# Binding an archaeal thioredoxin, trial by trial

The target is a thioredoxin from a Thorarchaeota archaeon, and the binder is a helical miniprotein of 94 residues.

Target sequence: MVSDLSPEEIEKKIVETNILFVDAWAPWCGPCLALGPILEELENKYADDDDISFVKINTQEHRSFAAANNIVAIPCVLVYKDGKPAEVNEENPRTGEKQVTDRIIGLRPAEYYEDVIEQLL

Starting binder: SNFLEEEIRKLGDENLREFYERQKDFFEEDEELEDDLGKILREFRESSKEDNERLRRKLREYFRKFDEKFKDKDQIGDHLYSHFMWLLDERDRQ

Structure prediction before any mutation:
């Protein structure tokens, strides 16, 4: 089960984990709720891999976390590699342009996350 | 109240409503793009999944104009795009 953490617990998790996904969500966010089962599936898939973790944070309860991380909308999954914001290469689904990003905006299938993990390992 | 804000209210989409409130200064900056998005939202609310591909084409054209006009609003564009595509994708599954 993906753990719902405080900002302080997330800071600890960032420094303890090689690849960390932080799911910023809220109860009123339909696509955030649809993302939940996807991240649970991924957590189960990588359960034996100590280097990969998934956590979440309720932005309704932690509005300052969203502001501090420049989260303008949700769902937004922050990606960390080795204690720092990750450098994820992707093709922007709206524009088709290749870009480097530290976050996944919007609902994406489990396959996308698997590709990100392969890239960052 | 403006047209987009009212159509968001009628749809009952709390995520889109919260996003609109946070980005209100942006939406009020360009009345034409605000109205165009409102029209697409009305068409979505008043149609069914048989209309989804037509609405996808309208959304792609909307975002072509958006991207020509706003070179530095990538996060706003990405959120709007993903949310509207999610609305259409969810309706396809029904």
């Amino acid at each position: 089960m993906v753990s719902d953490l405080s900002p302080e617990e997330i800071e600890k998790k960032i420094v303890e984990t090689n690849i960390l996904f932080v799911d910023a969500w809220a109860p009123w966010c339909g696509p955030c709720l649809a993302l939940g089962p996807i991240l649970e599936e991924l957590e189960n898939k990588y359960a034996d891999d100590d280097d990969i973790s998934f956590v979440k944070i309720n932005t309704q309860e932690h509005r300052s976390f969203a502001a501090a991380n420049n989260i303008v909308a949700i769902p937004c999954v922050l990606v960390y590699k080795d204690g720092k914001p990750a450098e994820v290469n992707e093709e922007n689904p709206r524009t088709g342009e290749k870009q480097v990003t530290d976050r996944i905006i919007g609902l994406r299938p489990a396959e996308y996350y698997e590709d990100v993990i392969e890239q960052l390992l | 109240s403006n047209f987009l804000e009212e159509e968001i209210r009628k749809l009952g989409d709390e995520n889109l409503r919260e996003f609109y409130e946070r980005q209100k200064d942006f939406f009020e900056e360009d009345e034409e793009l605000e109205d165009d998005l409102g029209k697409i939202l009305r068409e979505f609310r008043e149609s069914s999944k048989e209309d989804n591909e037509r609405l996808r084409r309208k959304l792609r054209e909307y975002f072509r104009k958006f991207d020509e006009k706003f070179k530095d609003k990538d996060q706003i564009g990405d959120h709007l795009y993903s949310h509207f595509m999610w609305l259409l994708d969810e309706r396809d599954r029904q």

The site runs from the target's Trp28, Cys29, Gly30 and Pro31, across the loop holding Val72, Ala73 and Ile74, to Ile105 and the stretch from Glu90 to Arg94. Every structure and outcome here is computed, and nothing is measured in a lab. Each trial makes substitutions in the binder and is compared with the reference, the best design so far.

## 1. Asp78Thr

Asp78, in binder helix 5, hydrogen-bonds to the target's Asn92, forms a salt bridge with Arg94 and touches Ile105. How does Asp78Thr affect predicted binding?

It doesn't, really, and the reference stays. Threonine gives up the polar contacts but rests against the target's Pro93 and Ile105, while binder Asp74 takes over the bond to Asn92. These gains may offset the losses.

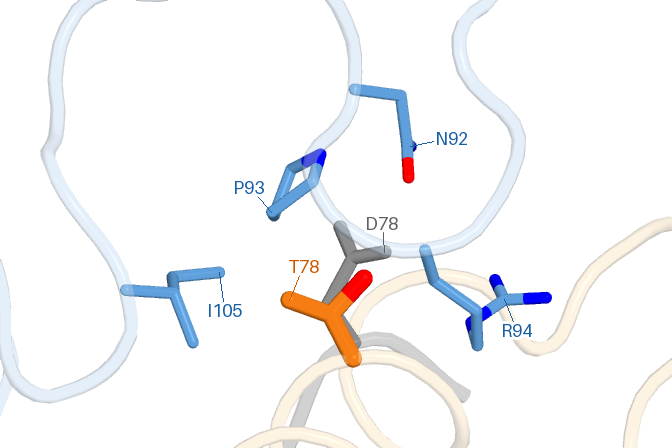
Asp78Thr, with the old side chain gray, the new one orange, and target Asn92, Pro93, Arg94 and Ile105 blue. In every panel, a dashed line is a polar contact in that particular model; only those that persist from model to model count as bonds in the text.

## 2. Gln75Glu

The binder's loop residue Gln75 lies against target Val72. Is Gln75Glu predicted to bind better, worse or the same?

Worse. Glutamate keeps Val72, reaches Ile105 and pairs with the target's Arg103, yet loses. An acid may be unwelcome so near target Glu90, though the contacts do not show this.

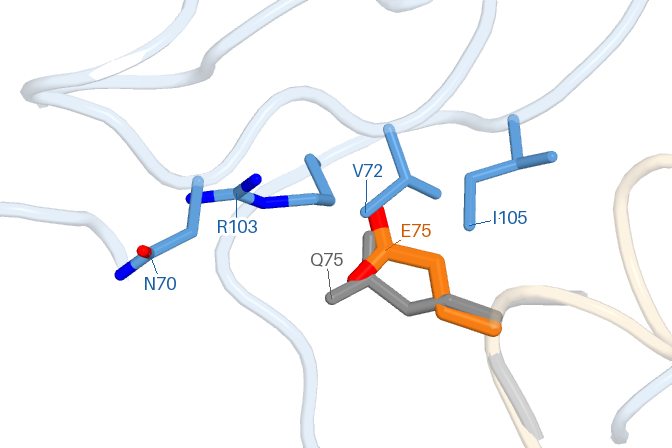
Gln75Glu with target Val72, Arg103 and Ile105.

## 3. Asn15His/Gln23Val

In binder helix 2, Asn15 nestles against target Trp28 and Cys29 and hydrogen-bonds to the Ile74 backbone, while Gln23 grazes Val72. Would Asn15His/Gln23Val outcompete the reference in the model?

No, it would plausibly lose by a wide margin. Histidine keeps those contacts and also presses on Pro31 and Ile74; valine still only grazes Val72. The ring may crowd the site, but neither substitution is tested alone.

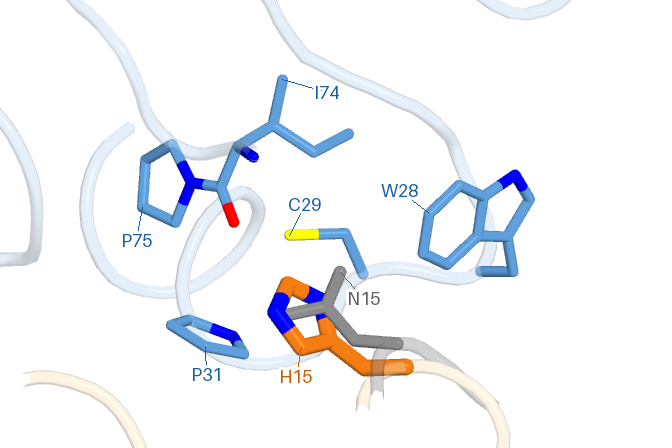
Asn15His with target Trp28, Cys29, Pro31 and Ile74.

## 4. Arg22Ala

Arg22, in binder helix 2, sits near another positive charge, the target's Arg63. What affinity change is expected for Arg22Ala?

None to speak of, so the reference stays. Alanine makes no lasting target contact. Any repulsion it removes is probably too weak to matter.

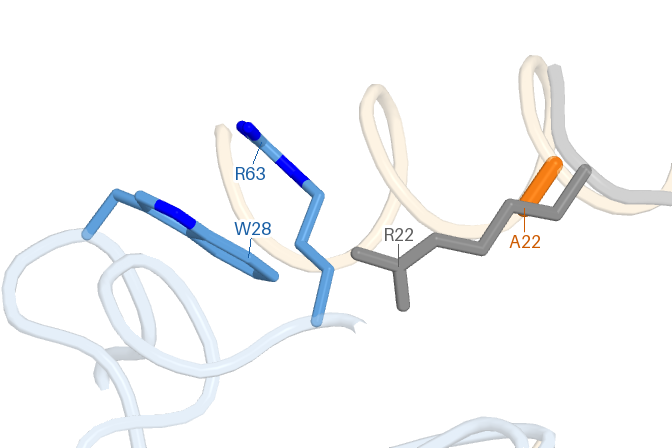
Arg22Ala with target Trp28 and Arg63.

## 5. Glu14Asp/Asp78Ala

Binder Glu14, in helix 2, leans on target Trp28, and Asp78 engages Asn92, Arg94 and Ile105. Would ordering Glu14Asp/Asp78Ala be expected to yield a better binder?

No, a much worse one is predicted. Asp14 still meets Trp28, while Ala78 keeps only Ile105. Binder Asp74 again picks up Asn92, but alanine lacks threonine's contact with Pro93 and may compensate less. Asp14 could also contribute.

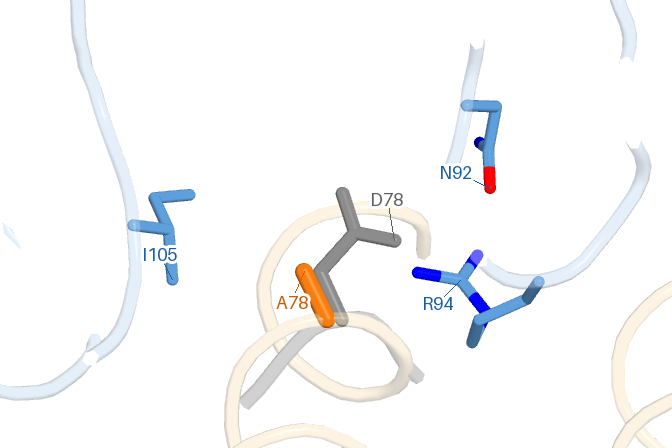
Asp78Ala with target Asn92, Arg94 and Ile105.

## 6. Gln75Arg

Binder Gln75 touches only Val72 on the target. How does Gln75Arg affect predicted binding?

Positively, and this variant becomes the reference. Arginine forms a salt bridge with target Glu90, hydrogen-bonds to Thr101 and lies along Ile105. Binder Asp72 also replaces Asp74 as a partner for Arg94. Given glutamate's loss here, a long, positive side chain that reaches Glu90 is the likely advantage.

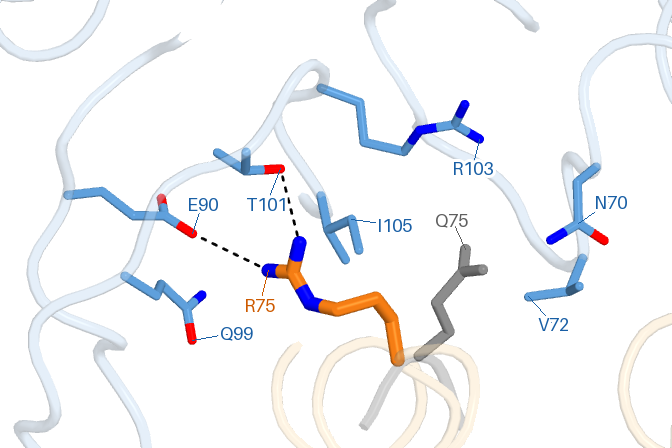
Gln75Arg with target Val72, Glu90, Thr101 and Ile105.

## 7. Phe19Glu/Tyr81Leu

Binder Phe19, in helix 2, covers target Ala73, and Tyr81, in helix 5, lies against Arg94. Is Phe19Glu/Tyr81Leu predicted to bind better, worse or the same?

Far worse. The model cannot place this binder reliably, so its contacts are unknown. A charge over nonpolar Ala73 is a plausible problem, as is losing the ring beside Arg94.

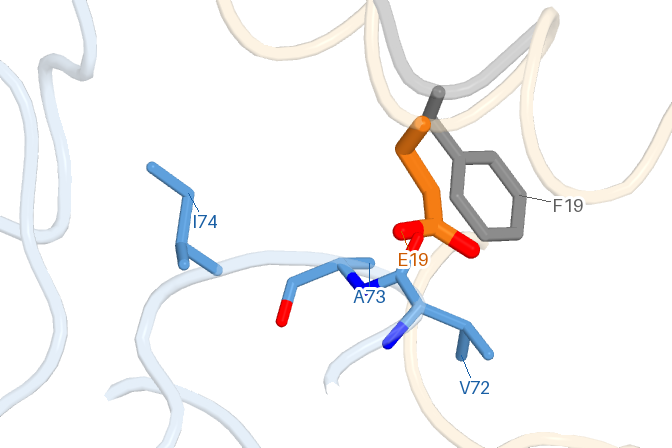
Phe19Glu, overlaid on the earlier design's pose, with target Val72, Ala73 and Ile74.

## 8. Asp78Glu/Tyr81Gln

Binder Asp78 bonds to target Asn92 and Arg94, and Tyr81 flanks that same arginine. Would Asp78Glu/Tyr81Gln be expected to outcompete the reference?

No, it would plausibly fall far behind. Gln81 still touches Arg94, but Glu78 loses both polar bonds and lies against Pro93 and Ile105, near the target's Glu90. Charge repulsion may hurt, although the missing tyrosine ring could too.

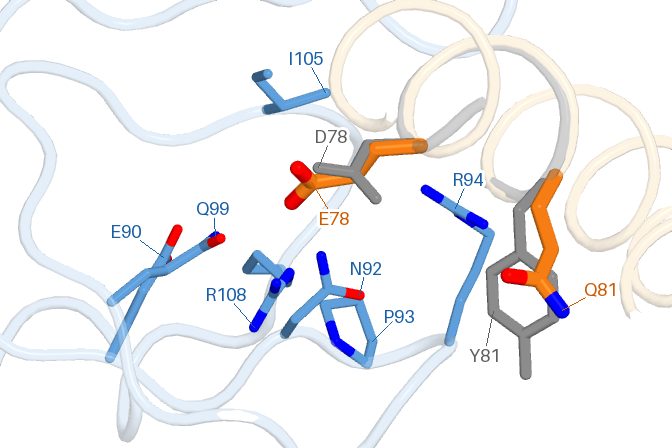
Asp78Glu/Tyr81Gln with target Glu90, Asn92, Pro93, Arg94 and Ile105.

## 9. Phe63Trp/Arg75Ile

Phe63, in binder helix 4, rests on target Arg94, while Arg75 engages Glu90, Thr101 and Ile105. What affinity change is expected for Phe63Trp/Arg75Ile?

A large decrease, with no trustworthy model of the complex. Isoleucine cannot supply arginine's polar bonds, and tryptophan may be too bulky beside Arg94. Either could be responsible.

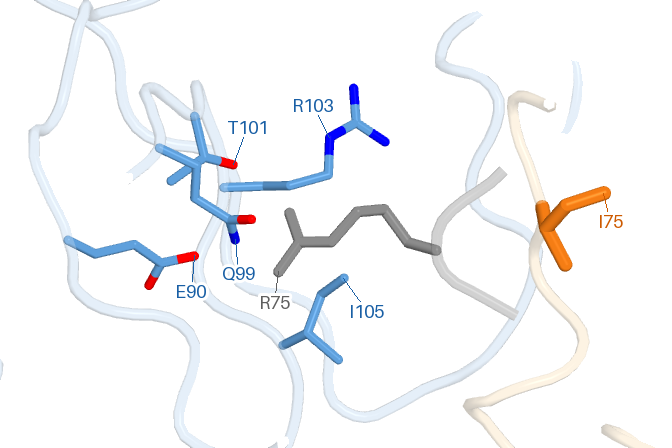
Arg75Ile, overlaid on the earlier design's pose, with target Glu90, Thr101 and Ile105.

## 10. Glu14Tyr

Binder Glu14 has just the target's Trp28 for a partner. Would ordering Glu14Tyr be expected to yield a better binder?

No, a worse one is predicted. Tyrosine also lies against Trp28, so the contacts offer no explanation. Setting one aromatic ring beside another is no guarantee of a gain.

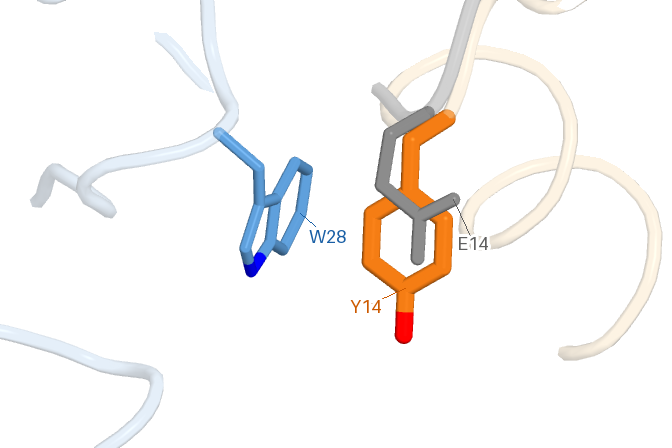
Glu14Tyr with target Trp28.

## 11. Asp67Thr/His83Val

Asp67, in binder helix 4, forms a salt bridge with target Arg94, and His83, in helix 5, sits on Pro31. How does Asp67Thr/His83Val affect predicted binding?

Very negatively. Threonine offers Arg94 only a hydrogen bond, and valine loses Pro31. Binder Arg75 also leaves Glu90 and Thr101 for the like-charged Arg103. Weakening both ends of the interface probably adds up.

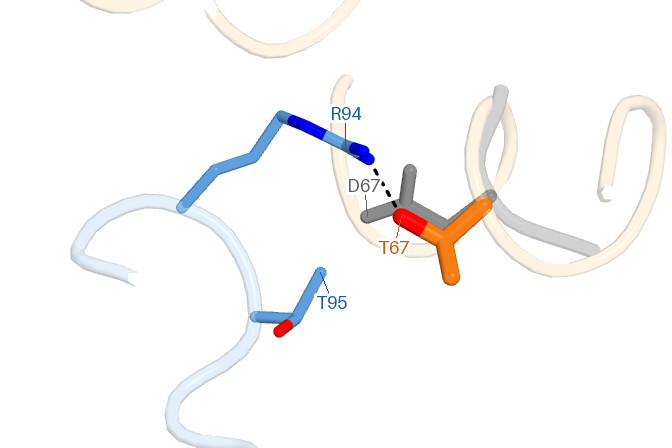
Asp67Thr with target Arg94 and Thr95.

## 12. Ser82Leu/Trp86Tyr

In binder helix 5, Ser82 skims target Ile105 and Gly106, while Trp86 lies over Gly30 and Pro31. Is Ser82Leu/Trp86Tyr predicted to bind better, worse or the same?

Better, and both substitutions join the reference. Leucine settles against Pro93, Ile105 and Gly106, and tyrosine spans Pro31 and Leu107. Fuller coverage of this nonpolar surface likely helps, even though binder Arg75 now approaches the target's positive Arg108. The credit belongs to the pair.

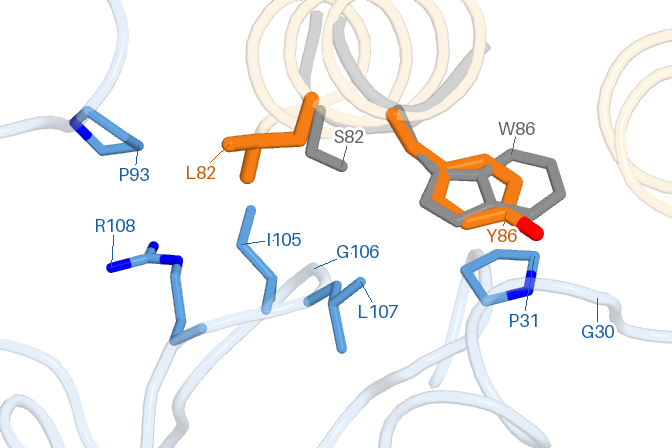
Ser82Leu/Trp86Tyr with target Pro31, Pro93, Ile105, Gly106 and Leu107.

## 13. Glu14Gly/Glu29Gln

In binder helix 2, Glu14 leans on target Trp28, and Glu29 has no regular target partner. Would Glu14Gly/Glu29Gln be expected to outcompete the reference?

Yes, plausibly it would, and both substitutions are carried forward. Glycine hardly reaches Trp28, and Gln29 stays off the target, so no new contact explains the gain. Extra room beside Trp28 could help, as could shedding negative charge against an acidic target.

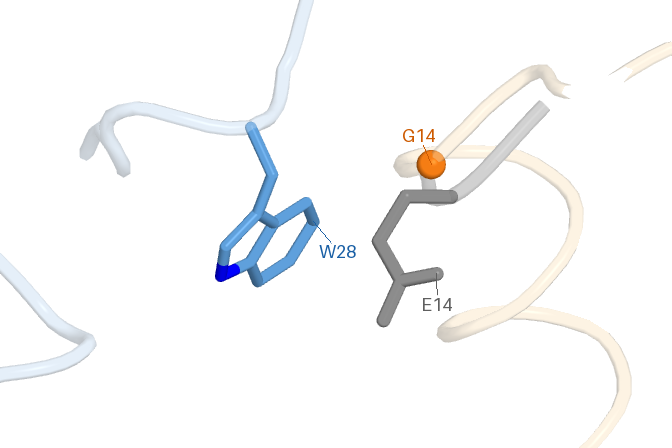
Glu14Gly with target Trp28.

## 14. His79Leu

His79, in binder helix 5, sits between target Ala73 and Ile105. What affinity change is expected for His79Leu?

A large decrease. Leucine touches the same residues, so the contacts leave the loss unexplained. Histidine's flat shape or polar nitrogens may matter, despite its nonpolar neighbors.

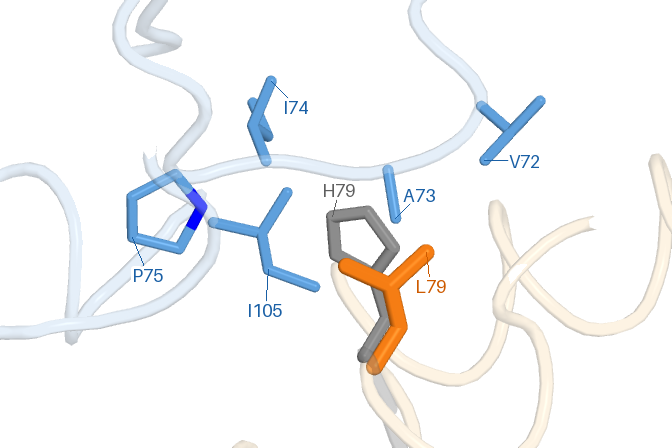
His79Leu with target Ala73, Ile74 and Ile105.

## 15. Asn15Tyr/Asp78Ser

Binder Asn15 touches target Trp28 and Cys29 and bonds to the Ile74 backbone, while Asp78 holds Asn92 and Arg94. Would ordering Asn15Tyr/Asp78Ser be expected to yield a better binder?

No, a much worse one is predicted. Tyrosine retains asparagine's contacts and adds Pro31, as histidine does. Serine loses Asn92 and keeps only a hydrogen bond to Arg94. Crowding at 15 and weaker pairing at 78 are both possible causes.

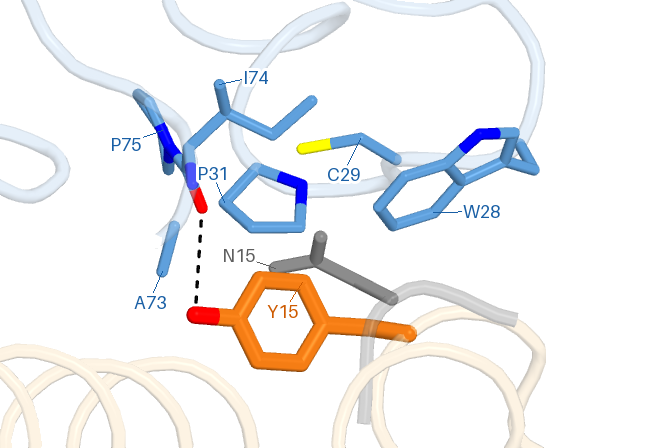
Asn15Tyr with target Trp28, Cys29, Pro31 and Ile74.

## 16. Asn15Val/Asp74Gly

Binder Asn15 bonds to the target's Ile74 backbone beside Trp28 and Cys29, and the binder's loop residue Asp74 brushes Val72. How does Asn15Val/Asp74Gly affect predicted binding?

Negatively. Valine touches Trp28, Cys29 and Pro31 but cannot make the hydrogen bond. The Gly74 backbone bonds to target Arg94, while binder Asp72 loses its salt bridge there. Either lost bond may count, though the rings tried at 15 keep the Ile74 bond and those variants still lose.

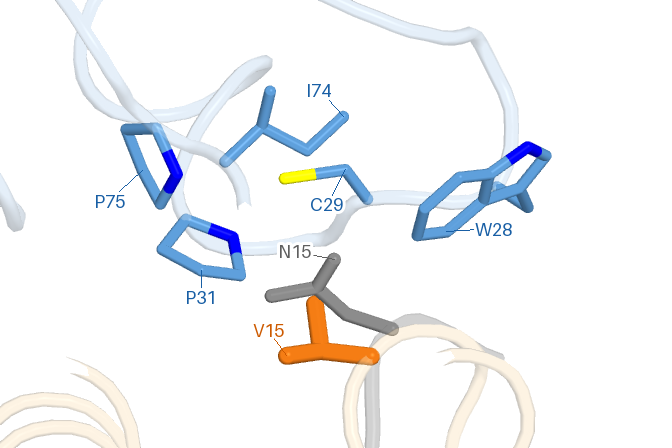
Asn15Val with target Trp28, Cys29, Pro31 and Ile74.

## 17. Glu18Asp/Phe63Gln

Binder Glu18, in helix 2, lies along target Trp28, and Phe63 supports Arg94. Is Glu18Asp/Phe63Gln predicted to bind better, worse or the same?

Far worse, and the binder's position becomes uncertain. The shorter aspartate may miss Trp28, and glutamine lacks phenylalanine's nonpolar face. Both variants altering Phe63 lose heavily, but each carries another substitution.

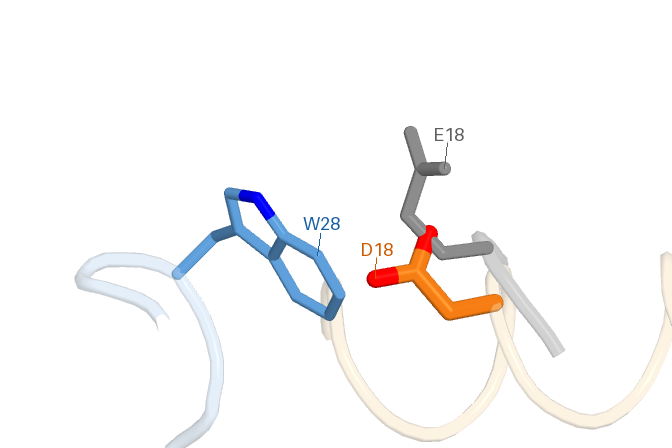
Glu18Asp, overlaid on the earlier design's pose, with target Trp28.

## 18. Arg22Tyr/Asp78Glu

Binder Arg22 only just reaches target Arg63, while Asp78 bonds to Asn92 and Arg94. Would Arg22Tyr/Asp78Glu be expected to outcompete the reference?

No, it would plausibly lose badly. Tyrosine finds Val72, but Glu78 again abandons both bonds and approaches the target's Glu90. The repetition suggests the longer acid misplaces its charge, though Tyr22 is not cleared.

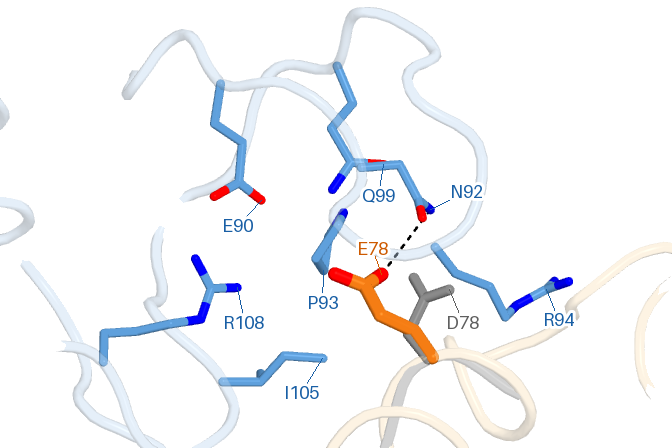
Asp78Glu with target Glu90, Asn92, Pro93, Arg94 and Ile105.

## The resulting design

The best design comes from trial 13 and carries Glu14Gly/Glu29Gln/Gln75Arg/Ser82Leu/Trp86Tyr. It is predicted to bind far better than the start, with a confidently modelled interface.

Final binder: SNFLEEEIRKLGDGNLREFYERQKDFFEQDEELEDDLGKILREFRESSKEDNERLRRKLREYFRKFDEKFKDKDRIGDHLYLHFMYLLDERDRQ

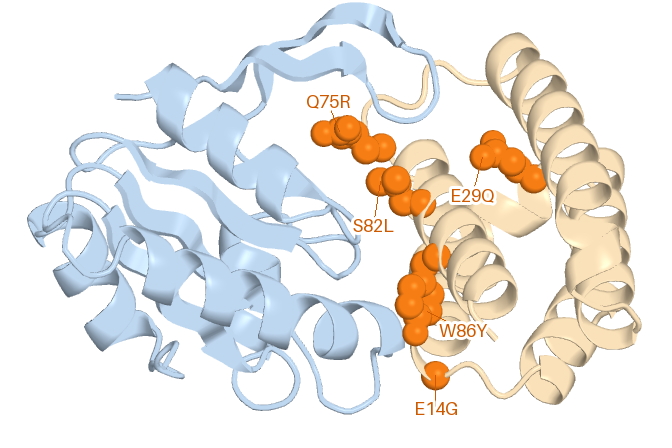
The final complex, with the target pale blue, the binder pale orange, and side chains that differ from the start as orange spheres.

## What this target wants

Around the target's Arg94, the predictions favor acids at binder positions 67, 72 and 78, with Phe63 and Tyr81 alongside. Aspartate at 78 also reaches Asn92; threonine is tolerated in the starting design, but variants with alanine, serine or glutamate fare badly. Binder position 75 favors arginine, which pairs with target Glu90.

Binder helix 5 covers the nonpolar surface, with His79 on Ala73 and Ile105, Leu82 on Pro93, Ile105 and Gly106, and His83 and Tyr86 on Pro31. In helix 2, the predictions favor compact, polar Asn15 at the target's Ile74 backbone, Glu18 against Trp28 and Phe19 over Ala73. Gly14 and Gln29 help as a pair, and Arg22 appears dispensable.

Many of these preferences rest on paired substitutions and remain tentative. The clearest things the predictions disfavor, each tested alone, are tyrosine at binder position 14, glutamate at 75 and leucine at 79.